Binding this site on a bacterial acyl-CoA thioester hydrolase means covering a surface of mixed chemistry. Its strands and a short loop carry acidic, basic, polar and hydrophobic side chains close together. A binder has to replace the water around the polar groups with suitable partners while also fitting the shape of the surface.

Target sequence: MHTLPIQLRFNDIDTMGHVNNAVIMEFFDLGKARFFHECGFDTDMEDFTVMVVHVEVDFRGQIHLYDNVSVETAVERVGNKSLHLFQRVVKADGTLCAECRTVMSGYSRSAGTSAAIPDAVRALLTA

Starting nanobody (VHH): QVKLQESGGGLVQPGGSLRLSCASSVPVSSLDEMGWYRQAPGKQRELVAGIDSGGGTLYADSVKGRFTISRDDAKNTVFLQMNSLTTEDTAVYYCNALLDTDEGPSEYWGQGTQVTVSS

Structure prediction before any mutation:
């Protein structure tokens, strides 16, 4: 499980005093981006990248401004053209705040279509 | 549209076995990935086992050595053999198929079949 601490900001809080659900989706995106960066998968500089095509989220608990939260990211499955991720947002005390399953498609920028996940990328994601 | 129908669920004693079946409305050989997910009450649906078009398999750590996924292309069916069941295996089990296209993956789900492990 890759873990990313999140620094909460005043702008993350909605009028109900909790982190907005749309902001929690941003935490999941940051978790993925950091995970890819740390495993060596450069999505910004290569022709091959991955794009989110499906997301399922369960919101399990509220997050307040001074909570200490992290995003956890794991690879669930690497298919031919698909990458399946499981993520959680958790408090430091272990409280589960949200869970997310994401399906990403491999994509070639030059071809403008879905693409098979290269063996080199597969190795980085499963190392 | 791909339609998936699970069968084989039911009530079983701890330590028992069940075999789940997932019948596909299209040839399973035409699908890029198939698999089984499960959802226990109050939990998010989780991957149990997967099989790709080349016969490669994967398993969740919690089921390795106890569950076996297999595929019968002639019957258009994917199976999950579940052995050494515990109460922690109680869930609705869903068949899943994935068809990769030039526009990205398309995902298909069955209706689910209940598995209950209880003495």
């Amino acid at each position: 499980m890759h873990t990313l601490p999140i620094q909460l900001r005043f702008n993350d809080i909605d009028t109900m005093g909790h982190v907005n659900n749309a902001v929690i989706m941003e935490f999941f995106d940051l978790g993925k981006a950091r995970f890819f960066h740390e495993c060596g998968f450069d999505t910004d500089m290569e022709d091959f990248t991955v794009m989110v095509v499906h997301v399922e989220v369960d919101f399990r608990g509220q997050i307040h401004l001074y909570d200490n939260v992290s995003v956890e990211t794991a690879v669930e499955r690497v298919g031919n053209k698909s990458l399946h991720l499981f993520q959680r947002v958790v408090k430091a005390d272990g409280t589960l705040c949200a869970e997310c399953r994401t399906v990403m498609s491999g994509y070639s920028r030059s071809a403008g279509t879905s693409a098979a996940i290269p063996d080199a990328v597969r190795a980085l994601l499963t190392a | 549209q791909v339609k998936l129908q699970e069968s084989g669920g039911g009530l079983v004693q701890p330590g028992g076995s069940l075999r789940l079946s997932c019948a596909s409305s299209v040839p399973v050989s035409s699908l890029d990935e198939m698999g089984w997910y499960r959802q226990a009450p109050g939990k998010q649906r989780e991957l149990v086992a997967g099989i790709d078009s080349g016969g490669g398999t994967l398993y969740a750590d919690s089921v390795k050595g106890r569950f076996t996924i297999s595929r019968d292309d002639a019957k258009n069916t994917v199976f999950l053999q579940m052995n050494s069941l515990t109460t922690e295996d109680t869930a609705v089990y869903y068949c899943n198929a994935l068809l990769d296209t030039d526009e990205g993956p398309s995902e298909y789900w069955g209706q689910g079949t209940q598995v209950t492990v209880s003495s």

Residues are numbered sequentially along each chain, not by an antibody scheme. All structures and binding changes here were computed from modelled interfaces, and none was measured. Each mutant was built on the current lead and compared with it, beginning with the starting nanobody, which the model could not place reliably on the target.

## Mutant 1: Leu58 to Asp

Changing Leu58 to Asp in the binder's CDR2 left predicted binding essentially unchanged. The edit traded a hydrophobic side chain for a small acid, but neither version had a dependable binding mode, so there were no contacts to compare. Leu58 stayed.

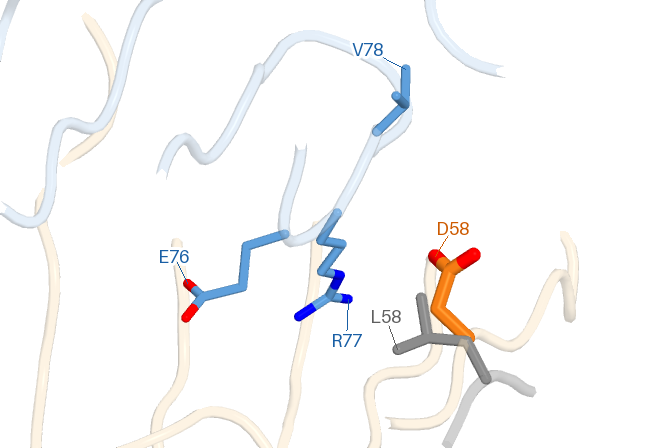
Leu58 to Asp near target Glu76, Arg77 and Val78, with the old side chain gray, the new one orange and target residues blue. In every panel, a dashed line is a polar contact in that particular model; some don't hold up in repeat predictions, and the text doesn't count them.

## Mutant 2: Pro105 to Val

With Pro105 to Val in CDR3, predicted affinity increased, and this mutant became the current lead. The nanobody now settled into a defined position, with its Val105 resting against target Lys81 and Ser82. Valine lifts proline's restriction on the backbone while keeping a compact nonpolar side chain, which may have let the loop fit the surface.

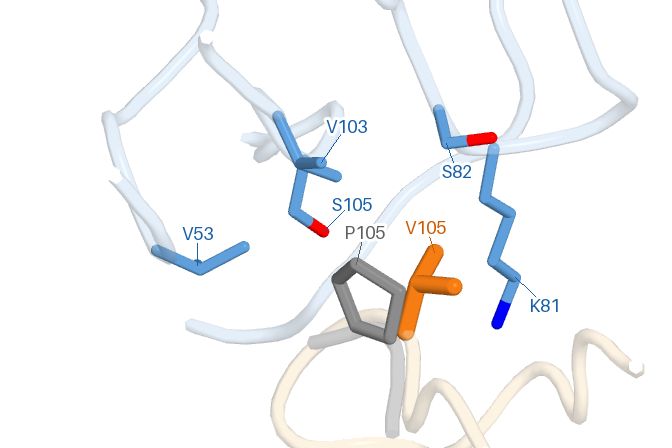
Pro105 to Val beside target Val53, Lys81, Ser82, Val103 and Ser105.

## Mutant 3: Glu33 to Trp

Glu33 to Trp, in CDR1, scored far below the current lead and was discarded. The glutamate had formed a salt bridge with target Arg77, lain against Gly79 and hydrogen-bonded to the backbone of Asn80. With tryptophan, no reliable placement remained. A bulky indole was probably a poor substitute for a carboxylate at this loop.

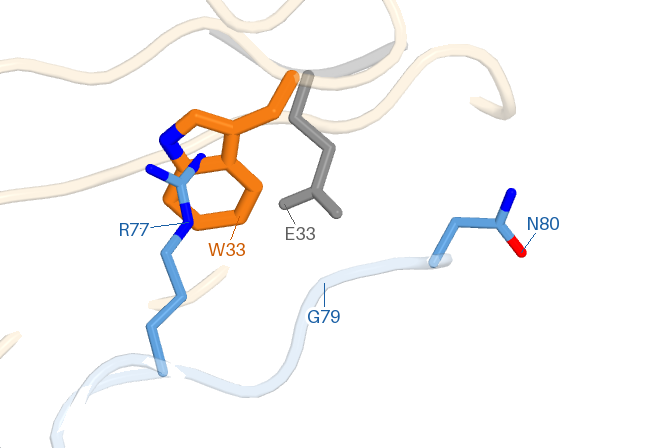
Glu33 to Trp, overlaid on the earlier design's pose, with target Arg77, Gly79 and Asn80.

## Mutant 4: Gly50 to Lys

Predicted affinity was much lower after Gly50 to Lys in CDR2. The glycine had only grazed target Arg77, and the lysine mutant had no dependable binding mode. A long side chain may have crowded that arginine, with like-charge repulsion a possible further cost. Gly50 was retained.

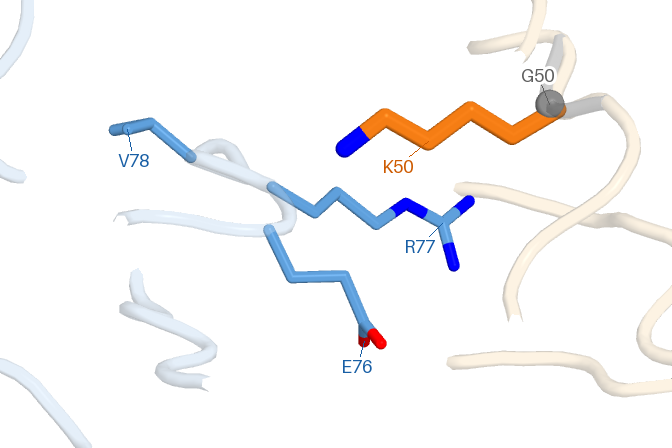
Gly50 to Lys, overlaid on the earlier design's pose, with target Glu76, Arg77 and Val78.

## Mutant 5: Gly50 to Glu

Gly50 to Glu greatly reduced predicted binding and was dropped. An acid could in principle pair with target Arg77, yet glycine's light contact again gave way to an uncertain placement. Since both charges fared badly, the likelier explanation was a lack of room for a long side chain.

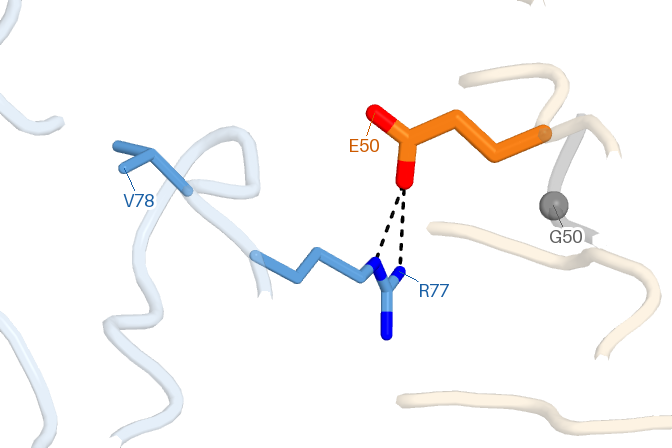
Gly50 to Glu beside target Arg77 and Val78.

## Mutant 6: Asp102 to Gly

Asp102 to Gly, in CDR3, was superior by the score and became the current lead. Both residues hydrogen-bonded to target Ser114 through their backbone, so the acidic side chain appeared dispensable.

Elsewhere, binder Asp100 gained a salt bridge with target Lys81 while losing a hydrogen bond to Asn80. Binder Glu33 gained a hydrogen bond to target Ser82 and binder Leu58 met target Arg77, although binder Asn96 lost its bond to that arginine. Glycine's flexibility may have allowed this resettling.

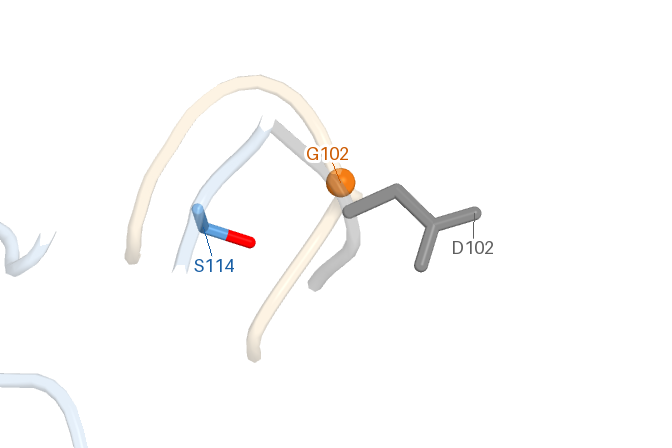
Asp102 to Gly next to target Ser114.

## Mutant 7: Gly104 to Ser

Predicted affinity decreased sharply with Gly104 to Ser in CDR3, so the glycine stayed. It had lightly brushed target Ser105 and Ser114, whereas serine made no consistent contact. The neighbouring binder Val105 shifted toward target Val53, losing its contact with Lys81 and its backbone hydrogen bond to target Ser105. Binder Leu98 also left target His84. This suggested that the loop relied on a backbone shape most accessible to glycine.

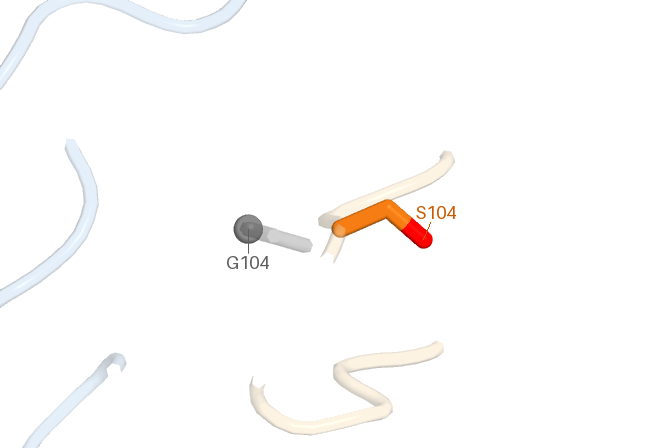
Gly104 to Ser, with the old binder overlaid on the new pose and no target residue near enough to draw.

## Mutant 8: Asp100 to Glu

Asp100 to Glu in CDR3 scored well below the current lead and was not kept. The aspartate had lain against target Lys81, formed a salt bridge with it and hydrogen-bonded to Ser114. Glutamate preserved the charge, but the complex could no longer be modelled with confidence. One extra methylene probably put the carboxylate out of register with those partners.

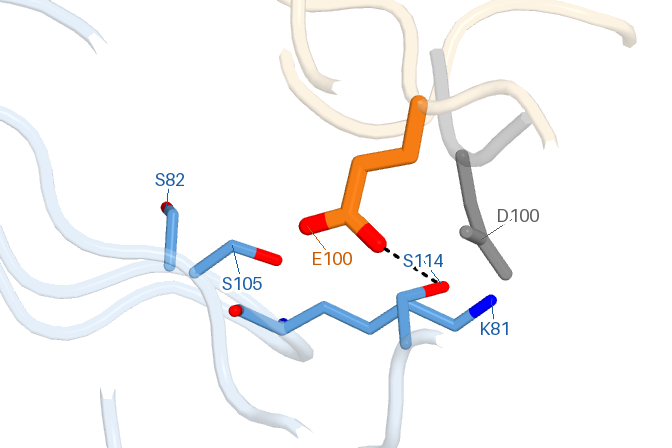
Asp100 to Glu among target Lys81, Ser82, Ser105 and Ser114.

## Mutant 9: Asp32 to Asn

For Asp32 to Asn in CDR1, predicted affinity was lower. Aspartate had hydrogen-bonded to target Asn80 and to the backbone of Lys81, against which it also rested. Asparagine only skimmed both residues. Losing those bonds may have outweighed gains in the framework, including a hydrogen bond from binder Tyr37 to target Glu76. The edit was set aside.

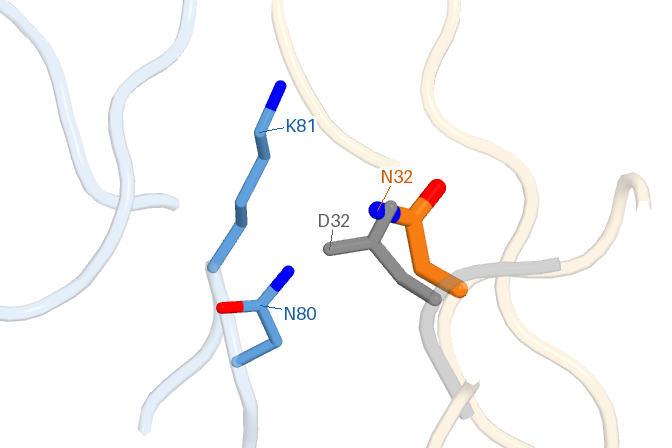
Asp32 to Asn beside target Asn80 and Lys81.

## Mutant 10: Leu98 to Arg

The CDR3 edit Leu98 to Arg was markedly inferior by the score. Leucine had sat against target His84, and arginine left the nanobody without a trustworthy placement. Replacing a nonpolar contact with a long cation was probably costly so near target Arg77 and Arg101. Leu98 remained.

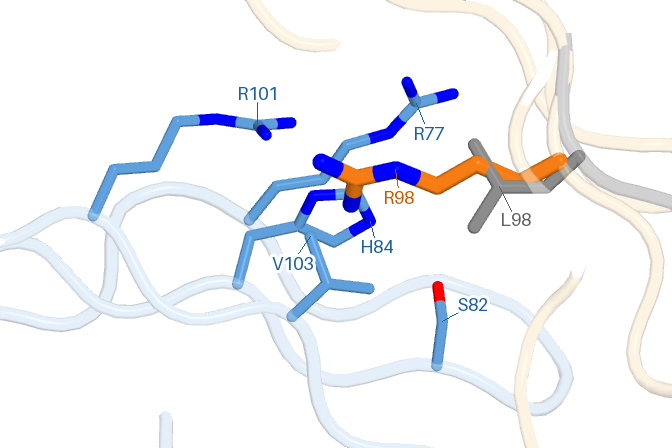
Leu98 to Arg, overlaid on the earlier design's pose, with target Arg77, Ser82, His84, Arg101 and Val103.

## Mutant 11: Asp32 to Glu

Predicted binding was about the same with Asp32 to Glu, and the current lead stood. The longer acid kept the hydrogen bond to target Asn80 and the contact with Lys81, but not the bond to the Lys81 backbone. Binder Glu33 also slipped off target Gly79. Position 32 seemed more tolerant of extra length than position 100.

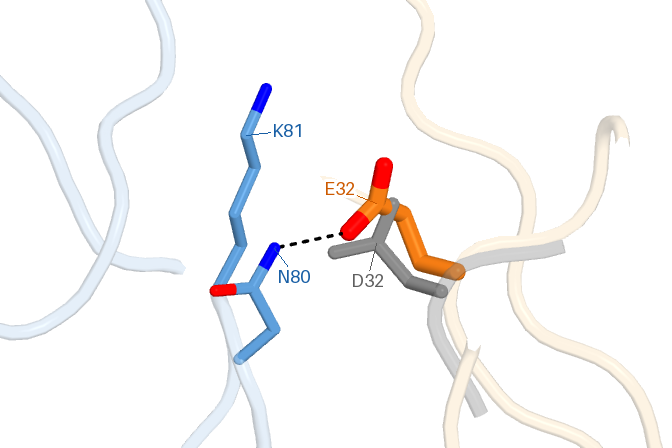
Asp32 to Glu beside target Asn80 and Lys81.

## Mutant 12: Asp32 to Thr

Asp32 to Thr scored above the current lead and replaced it. Threonine kept the hydrogen bond to target Asn80 while giving up aspartate's contacts with Lys81. Next door, binder Glu33 gained a hydrogen bond to the backbone of target Ser82 and lost its salt bridge with Arg77.

Position 32 therefore did not need a charge. The Asn80 bond, shared by Asp, Glu and Thr but absent with Asn, may have mattered more, though the contacts did not clearly explain threonine's advantage.

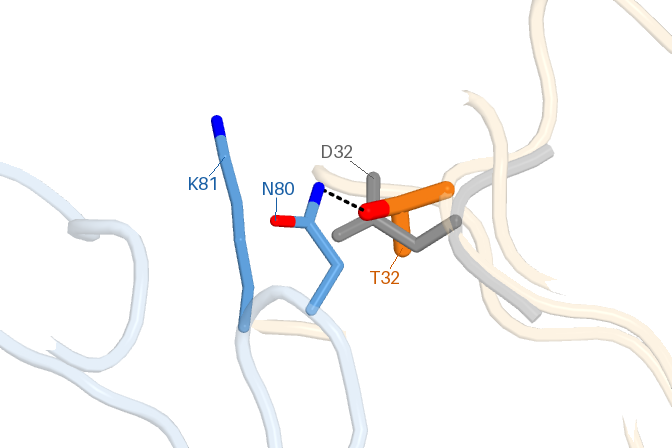
Asp32 to Thr beside target Asn80 and Lys81.

## Mutant 13: Glu33 to Trp

Glu33 to Trp, now alongside Thr32 and Gly102, gave far lower predicted affinity and was discarded. Here the glutamate had nestled against target Gly79 and Asn80, hydrogen-bonding to the backbone of Asn80, Lys81 and Ser82 and to the Ser82 side chain. Tryptophan again left the placement uncertain. With the Arg77 salt bridge already gone, bulk and lost hydrogen bonding were the likelier causes.

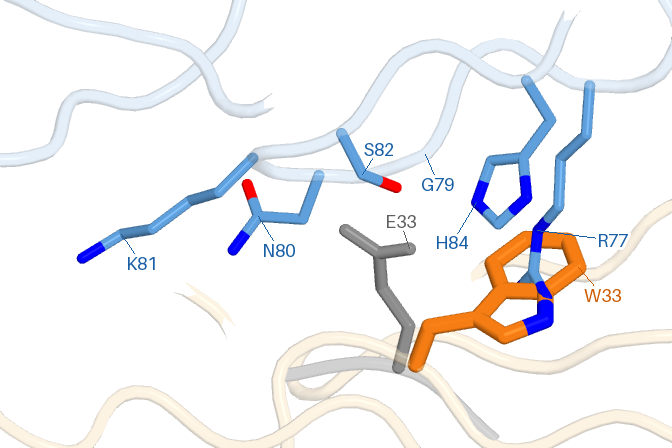
Glu33 to Trp, overlaid on the earlier design's pose, with target Arg77, Gly79, Asn80, Lys81, Ser82 and His84.

## Mutant 14: Glu33 to Asp

Predicted affinity was higher with Glu33 to Asp, which became the current lead. Aspartate still lay against target Gly79 and Asn80 and bonded to the Asn80 backbone, but no longer bonded to Lys81 or Ser82.

Binder Thr32 exchanged its bond to target Asn80 for contact with Lys81. Binder Tyr37 settled against target Glu76, and binder Asn96 regained its hydrogen bond to target Arg77 as binder Leu58 moved off it. The shorter acid may have seated the whole nanobody better despite making fewer bonds itself.

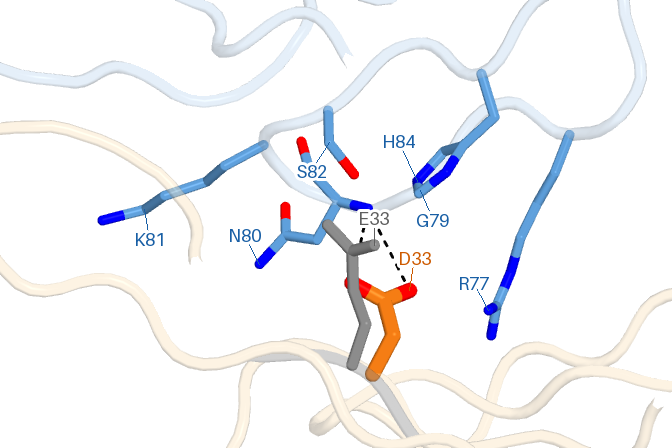
Glu33 to Asp with target Arg77, Gly79, Asn80, Lys81, Ser82 and His84.

## Mutant 15: Asp100 to Asn

Asp100 to Asn reduced predicted binding drastically, and Asp100 stayed. The amide matched aspartate in size but could not form its salt bridge with target Lys81, and no dependable binding mode emerged. Taken with the glutamate result, this suggested that the position needed both negative charge and short reach.

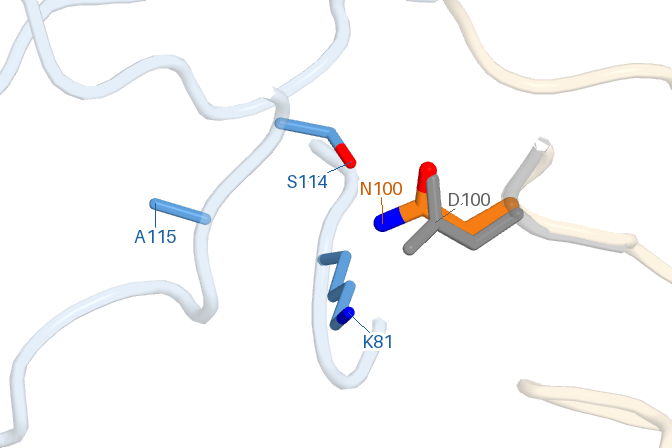
Asp100 to Asn, overlaid on the earlier design's pose, with target Lys81, Ser114 and Ala115.

## Mutant 16: Val105 to Tyr

Val105 to Tyr was inferior by the score and was not carried forward. Valine had contacted target Lys81 and Ser82, with a backbone hydrogen bond to target Ser105. Tyrosine lay instead against target Val53, His54 and Val103. Binder Asp100 lost its salt bridge with target Lys81, and binder Gly102 its backbone bond to target Thr113. The larger ring apparently found new surface at the cost of displacing CDR3.

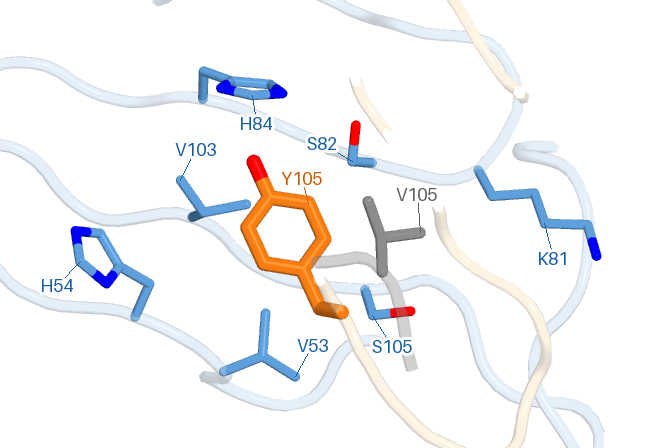
Val105 to Tyr with target Val53, His54, Lys81, Ser82, His84, Val103 and Ser105.

## Mutant 17: Glu107 to Arg

Predicted affinity decreased steeply for Glu107 to Arg in CDR3, so the glutamate was kept. It had formed a salt bridge with target Arg101 while sitting close to the like-charged Glu56. Arginine might have paired with Glu56, but the model found no convincing placement. The attraction to Arg101 probably outweighed the repulsion from Glu56.

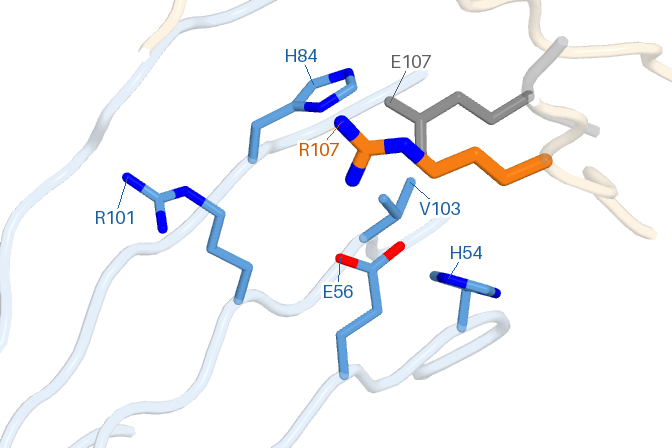
Glu107 to Arg with target His54, Glu56, His84, Arg101 and Val103.

## Mutant 18: Gly35 to Leu

Gly35 to Leu, in CDR1, scored far below the current lead and was dropped. Leucine pressed against target Arg77, which glycine had only grazed, and binder Asp33 gained a salt bridge to that arginine. However, Asp33 no longer lay against target Gly79 and Asn80, and binder Met34 lost its backbone hydrogen bond to Arg77. The added bulk likely pushed CDR1 out of its close fit.

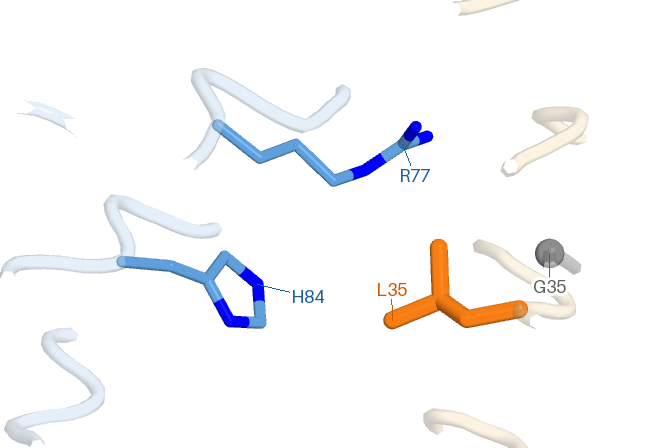
Gly35 to Leu beside target Arg77 and His84.

## What the predictions favor

Mutant 14 was the best design overall, combining Pro105 to Val, Asp102 to Gly, Asp32 to Thr and Glu33 to Asp. Its predicted affinity was far higher than that of the starting nanobody, and its interface was modelled with confidence.

Final sequence: QVKLQESGGGLVQPGGSLRLSCASSVPVSSLTDMGWYRQAPGKQRELVAGIDSGGGTLYADSVKGRFTISRDDAKNTVFLQMNSLTTEDTAVYYCNALLDTGEGVSEYWGQGTQVTVSS

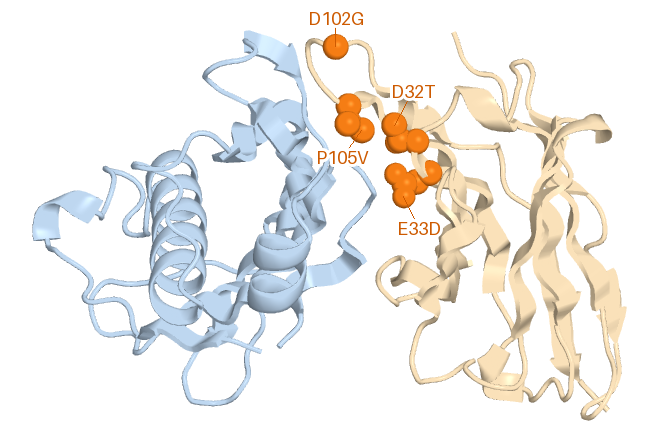
The final complex, with the target pale blue, the binder pale orange and side chains that differ from the start as orange spheres.

The predictions favored short side chains around the target's Gly79 to Lys81 loop: a small polar Thr at binder position 32, Asp at 33, and Asp at 100 to pair with target Lys81 and Ser114. They also favored an acid at binder 107 facing target Arg101, nonpolar Leu98 against target His84, and compact Val105 against target Lys81 and Ser82. Glycine at binder 102 and 104 seemed to let the CDR3 backbone reach the target strand around Thr113 and Ser114.

The framework contributed too, although these positions were never varied. Binder Tyr37 hydrogen-bonded to target Glu76 and Arg101, and binder Arg45 paired with target Glu56. Binder Gln44, Leu47 and Trp109 lay against target Phe86, Arg77 and Arg101, respectively.

The predictions argued against large side chains at binder 35 and 50, where target Arg77 appeared to need room, and against aromatics at 33 and 105, proline at 105, and arginine at 98 or 107. At position 100, even lengthening or neutralising the aspartate was best avoided.